# Fitting a Helical Minibinder to Ribonuclease P Protein Component 3

A protein surface that mixes hydrocarbon with charge poses a chemical problem: a binder must shield the nonpolar groups from water while leaving the polar ones solvated or paired. The site considered here, on archaeal ribonuclease P protein component 3, was such a surface, with leucines and isoleucines lying among charged side chains. All structures and binding effects described here were predicted by a model, and none is an experimental result.

Target sequence: MEQILIREDNFDRARKLIKENSEKDIIFSSDDEETARKVLEKENIKMLLLNQAGRKDFQKQRNSGFNHVLAKLAKKKNIIIGINFDEIIEAEEKEKLKILARIKQNIKICNKNKLKMKFIIQNPKNKRNILGLKSLALILGMPTDMIKDL

Starting minibinder, 91 residues: MSSREEALRLLEELMKVVDPDSPVGRFAKERYEDVKNGRVSPEIYLKYLVKLVDLHKREEISTDEAVNSLLVSFFLELEKYLEEEARRRRQ

This is the structural model for those sequences.
Amino acid sequence: MEQILIREDNFDRARKLIKENSEKDIIFSSDDEETARKVLEKENIKMLLLNQAGRKDFQKQRNSGFNHVLAKLAKKKNIIIGINFDEIIEAEEKEKLKILARIKQNIKICNKNKLKMKFIIQNPKNKRNILGLKSLALILGMPTDMIKDL
Amino acid sequence: MSSREEALRLLEELMKVVDPDSPVGRFAKERYEDVKNGRVSPEIYLKYLVKLVDLHKREEISTDEAVNSLLVSFFLELEKYLEEEARRRRQ
């Protein structure tokens, strides 16, 4: 099954691209929470990829692009939650701290809602041995029952 | 044995199984001094994660199952200690 990454912040454009590629495994990402919510509710995708770089946090809450409302929608359709590994490796130290904190938050949300997670690596230079990825995931707080699906 | 003492023991075991001058060996030694001297906090823990990712970026970690197991155990035990400290402060 061929995979396609669709990154789109406008719902109407996202819907069009998803329907045009309905025969493929769709990895969808959006920086717009409302668009992500609508896609989770109304469209068929395999995975929601959450990009963390460049986000601005809320006053009392870390902004990781995910929450329990979105998690319940994703669980209803058995959607996998993707972790962008490229940004973890490539980010500068200060941004890397924020990215890792946001990922740890999303691991907790996914664990509480029984969601599966996977690392997504698009840059071939960032490919790593699966043992190392599983070790990093465990260190970030992913429980062992989630690790076996990684 | 307390979570802090166990974290120190795990770093000691890690230093026994790697070259002390290797990147992982230096990581273990520096973290040992931090934990021993009480220089740990949730903020510092995140910095340790950054350093671990930097080792992954340089491909200097993850090829030895025993080393990976000790690293995982260390981070989990240190996080457990920090959660216990946070809970104690709320009382």

In the starting model, binder helix 3 lay against target residues including I88, I89, K96, L97 and L100, while helix 5 met target S135, L138 and I139. Each design was made from, and compared with, the best sequence so far, called the parent.

## The middle of helix 3

The binder mutation D54→N had a negative predicted effect. In the parent, D54 formed a salt bridge with target K96. Asparagine has a similar shape but no charge. The variant could not be placed reliably on the target, so the reason for its decline in this background remained uncertain, and the parent was kept.

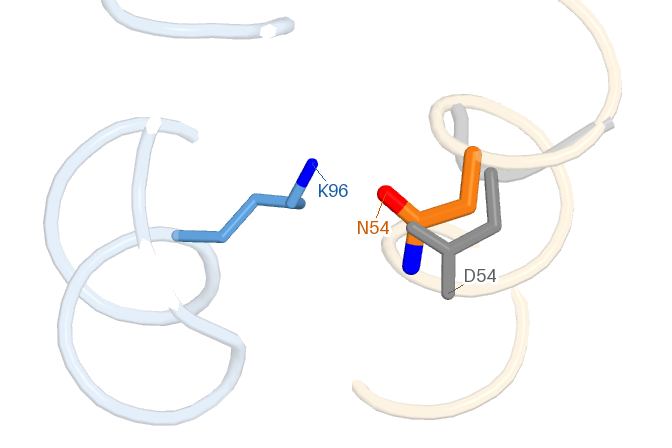
D54→N laid onto the parent's pose beside target K96, with the old side chain gray, the new one orange and the target blue. In every panel, a dashed line is a polar contact in that particular model; the text goes by what most predictions agree on, which may be fewer bonds.

With V53→W in the binder, predicted binding was essentially unchanged. Valine touched target I88, I89, K96 and L100. Tryptophan gave up K96 but also reached target F85, F119, L136 and L140, and binder H56 gained a contact with target L136. The hydrophobic patch apparently had room for a large ring, yet the wider contact brought no clear advantage. V53 stayed.

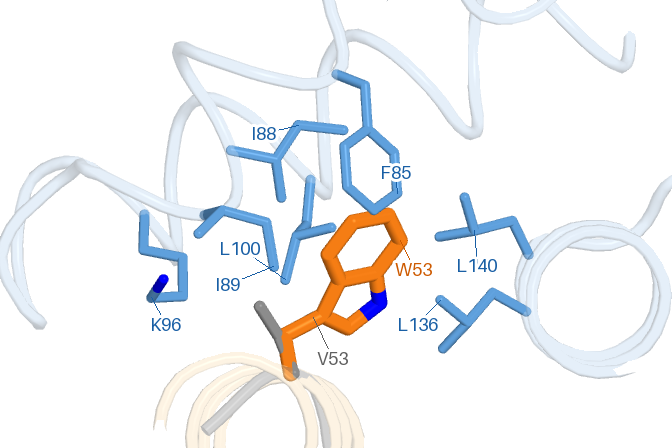
V53→W among target F85, I88, I89, K96, L100, L136 and L140.

## The start of helix 5 and the preceding loop

The design carrying E65→V came out ahead in the prediction. Both side chains, on binder helix 5, only grazed target L131, so the contacts did not explain the gain. Removing a charge near a leucine may have helped. This design became the parent.

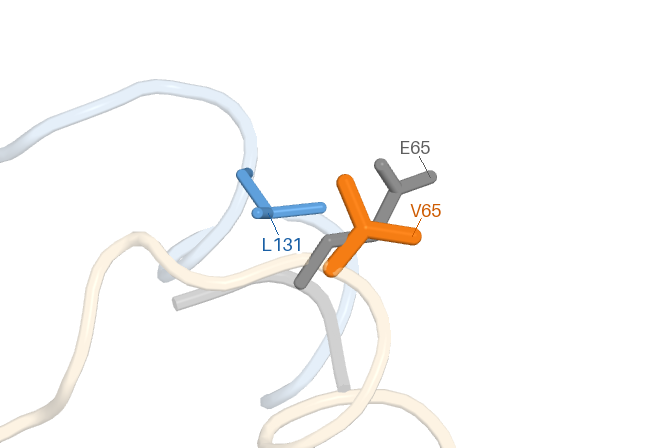
E65→V beside target L131.

N68→M, a turn farther along the helix, was strongly disfavored by the calculation. Binder N68 rested against target L131 and S135 and hydrogen-bonded to the serine. The variant had no dependable binding geometry. Methionine cannot reproduce an amide's hydrogen bonding, which suggested that a compact polar group suited this spot.

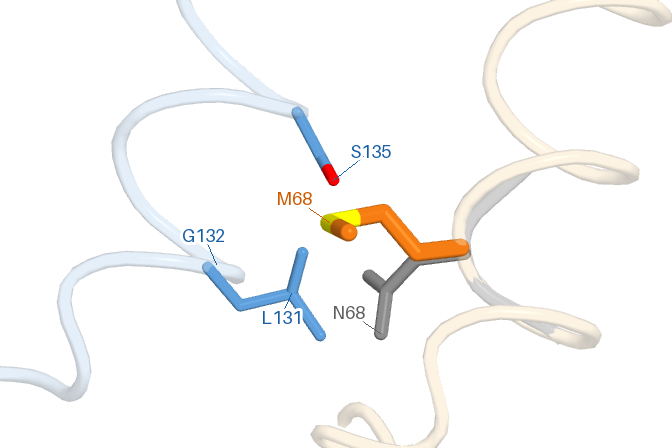
N68→M laid onto the parent's pose, with target L131, G132 and S135.

The binder loop mutation D64→L scored far below the parent. Aspartate and leucine each made only marginal contact with target L131, leaving the loss unexplained by the interface. Aspartate just before a helix often stabilizes its first turn, and such a role was possible here.

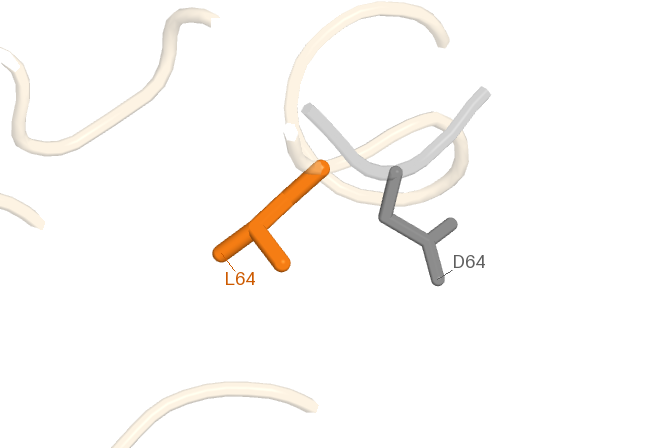
D64→L, with no target residue near enough to be drawn.

## Along helix 3

D54→G in the binder greatly reduced predicted binding. It removed the side chain that paired with target K96, and the model found no convincing arrangement for the complex. Glycine offers no polar side chain and tends to destabilize helices, so either effect could have contributed.

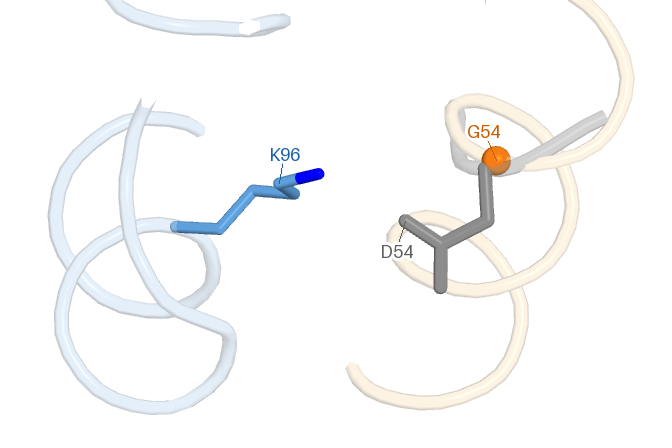
D54→G beside target K96.

For binder H56→D, the predicted effect was strongly negative. Histidine lay against target G132 and shared a backbone hydrogen bond with target R128. The variant's placement was uncertain, but a short, charged side chain would plausibly cover the surface at glycine less well than a ring and cost more to remove from water.

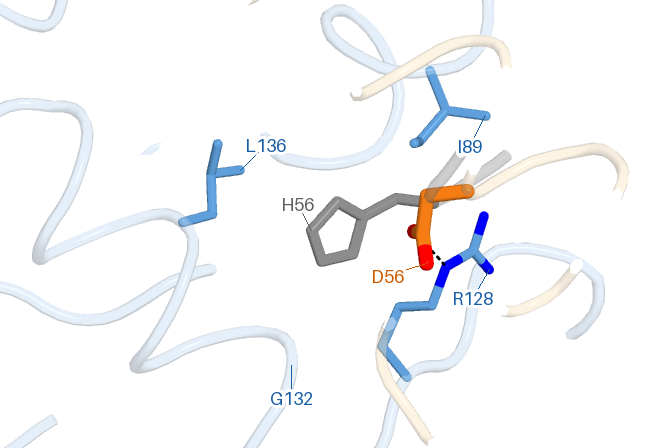
H56→D with target I89, R128, G132 and L136.

The L46→V design fell far behind in the prediction. Binder L46 contacted target A101, whereas the valine variant yielded no trustworthy complex. Valine is also hydrophobic, but it is shorter and less suited to a helix, so reach or helix stability may have suffered.

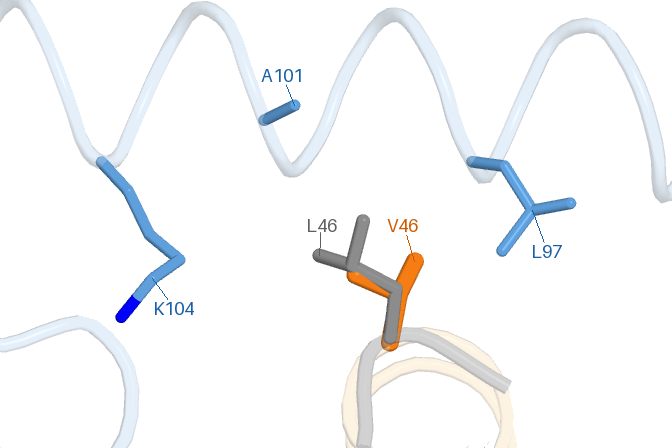
L46→V laid onto the parent's pose, with target L97, A101 and K104.

D54→N, now made in the parent carrying V65, was favored by the calculation. The salt bridge to target K96 gave way to hydrogen bonds with target E93 and K96. An amide can donate to a carboxylate and accept from a lysine, which may suit this pair of opposite charges. The same mutation had been disfavored when the binder carried E65, and the contacts did not explain the reversal. N54 was carried forward with V65.

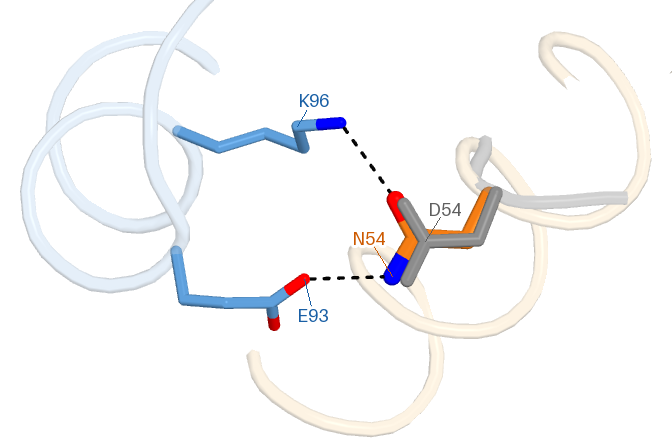
D54→N with target E93 and K96.

## Facing the target helix from L131 to L140

Predicted binding dropped sharply with F75→A in binder helix 5. The phenylalanine ring had leaned on target I139, and the alanine variant could not be positioned with confidence. A methyl group was probably too small to cover that isoleucine.

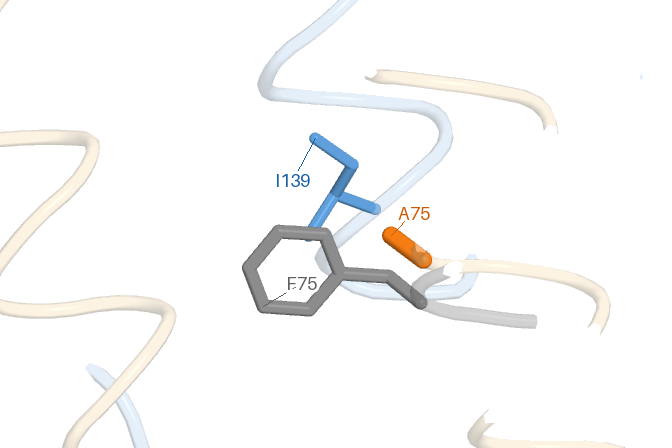
F75→A beside target I139.

H56→Y in binder helix 3 improved predicted binding. Tyrosine kept the backbone hydrogen bond to target R128 and the contact with target G132, but lost the one histidine made with target L136 in this parent. Elsewhere, binder S62 gained a contact with target R128 and a hydrogen bond between its backbone and that of target G132, while binder V65 settled against target L131. The benefit may therefore have come from better seating of the neighboring segment. Y56 joined N54 and V65 in the parent.

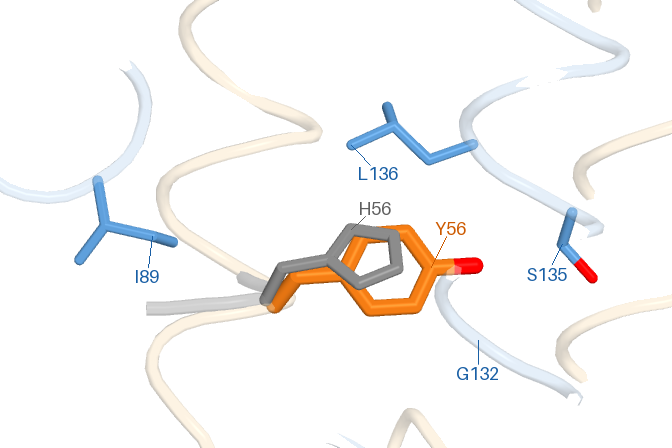
H56→Y with target I89, G132, S135 and L136.

The calculation strongly disfavored L52→Y, also in helix 3. Binder L52 contacted target I139, and no reliable complex emerged with tyrosine. A rigid ring ending in a hydroxyl may have been too bulky or too polar for the space.

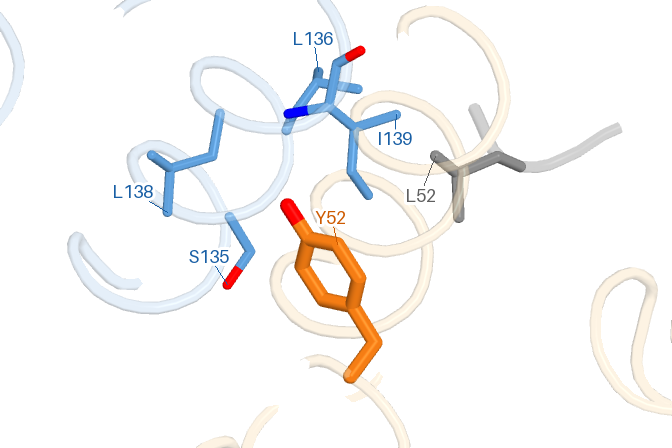
L52→Y laid onto the parent's pose, with target S135, L136, L138 and I139.

Binder F75→L scored far below the parent. Leucine preserved the hydrophobic character of the residue facing target I139, yet the variant's binding geometry was unresolved. Together with the alanine result, this suggested that the size or flat shape of phenylalanine mattered.

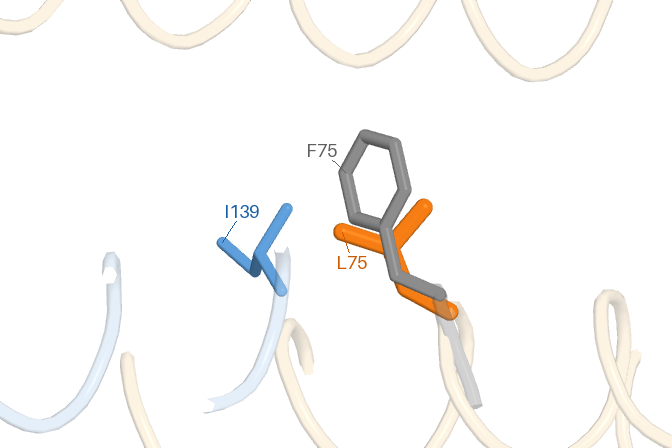
F75→L beside target I139.

V72→S in binder helix 5 had a large negative predicted effect. Valine touched target S135, L138 and I139, while serine kept only L138 and I139. The contacts that binder S62 and V65 had gained alongside Y56 also disappeared. A small hydroxyl-bearing side chain was probably a poor match for this nonpolar patch.

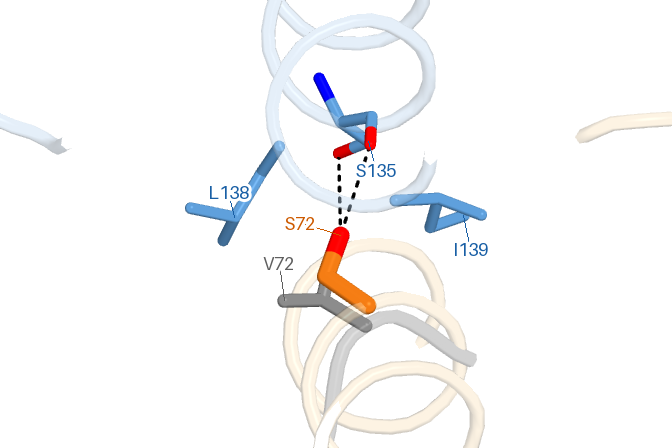
V72→S with target S135, L138 and I139.

V72→N at the same position came out far behind in the prediction. Asparagine retained valine's partners, and both it and binder Y56 formed new hydrogen bonds to target S135. However, binder V53, S62 and V65 lost their packing against target I89, R128 and L131, respectively. The added hydrogen bonds apparently did not compensate for a polar group among hydrocarbons and a looser fit elsewhere. V72 stayed.

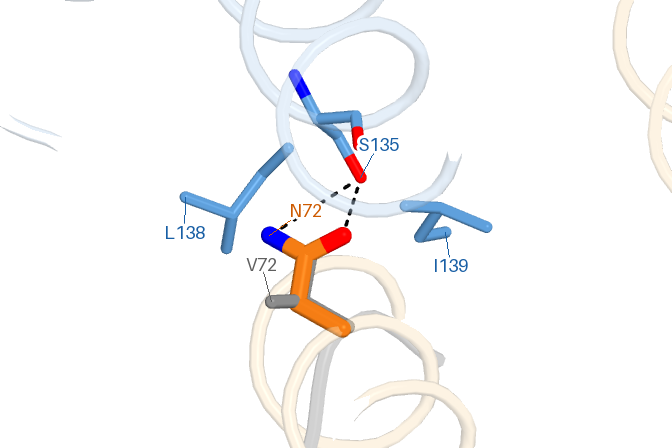
V72→N with target S135, L138 and I139.

## The interface as a whole

The best design combined D54→N/H56→Y/E65→V. It came out far ahead of the starting minibinder in the prediction, and its interface was modelled with confidence.

Final sequence: MSSREEALRLLEELMKVVDPDSPVGRFAKERYEDVKNGRVSPEIYLKYLVKLVNLYKREEISTDVAVNSLLVSFFLELEKYLEEEARRRRQ

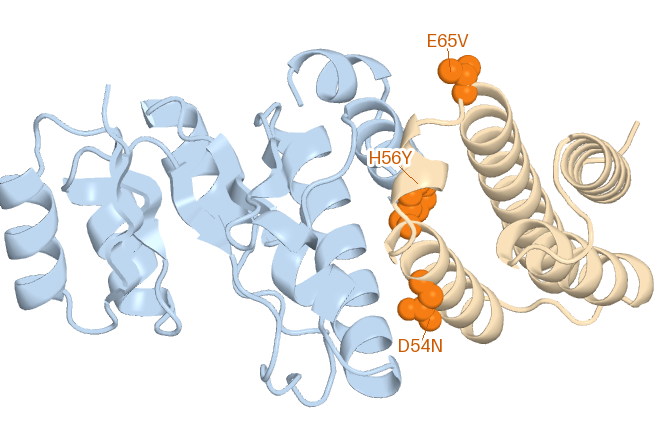
The final complex, with the target pale blue, the binder pale orange and the side chains of D54→N/H56→Y/E65→V as orange spheres.

The predictions favored a binder with closely fitted hydrophobic side chains: L46 against target L97 and A101, and L52, V72 and F75 gathered around target I139. Binder position 53, facing target I88, I89 and L100, accepted valine or tryptophan. Around these contacts, the preferred binder residues were tyrosine at 56 over target G132, valine at 65 beside target L131, and asparagine at 68 bonded to target S135. With V65 present, asparagine was also preferred at binder position 54, where it linked target E93 and K96. Binder E79 kept its salt bridge to target K104, but its importance was not tested.

The calculations disfavored smaller side chains at binder positions 46 and 75, polar ones at 72, tyrosine at 52, glycine at 54, aspartate at 56 and methionine at 68. They also favored keeping binder D64 over leucine, even though it scarcely reached the target.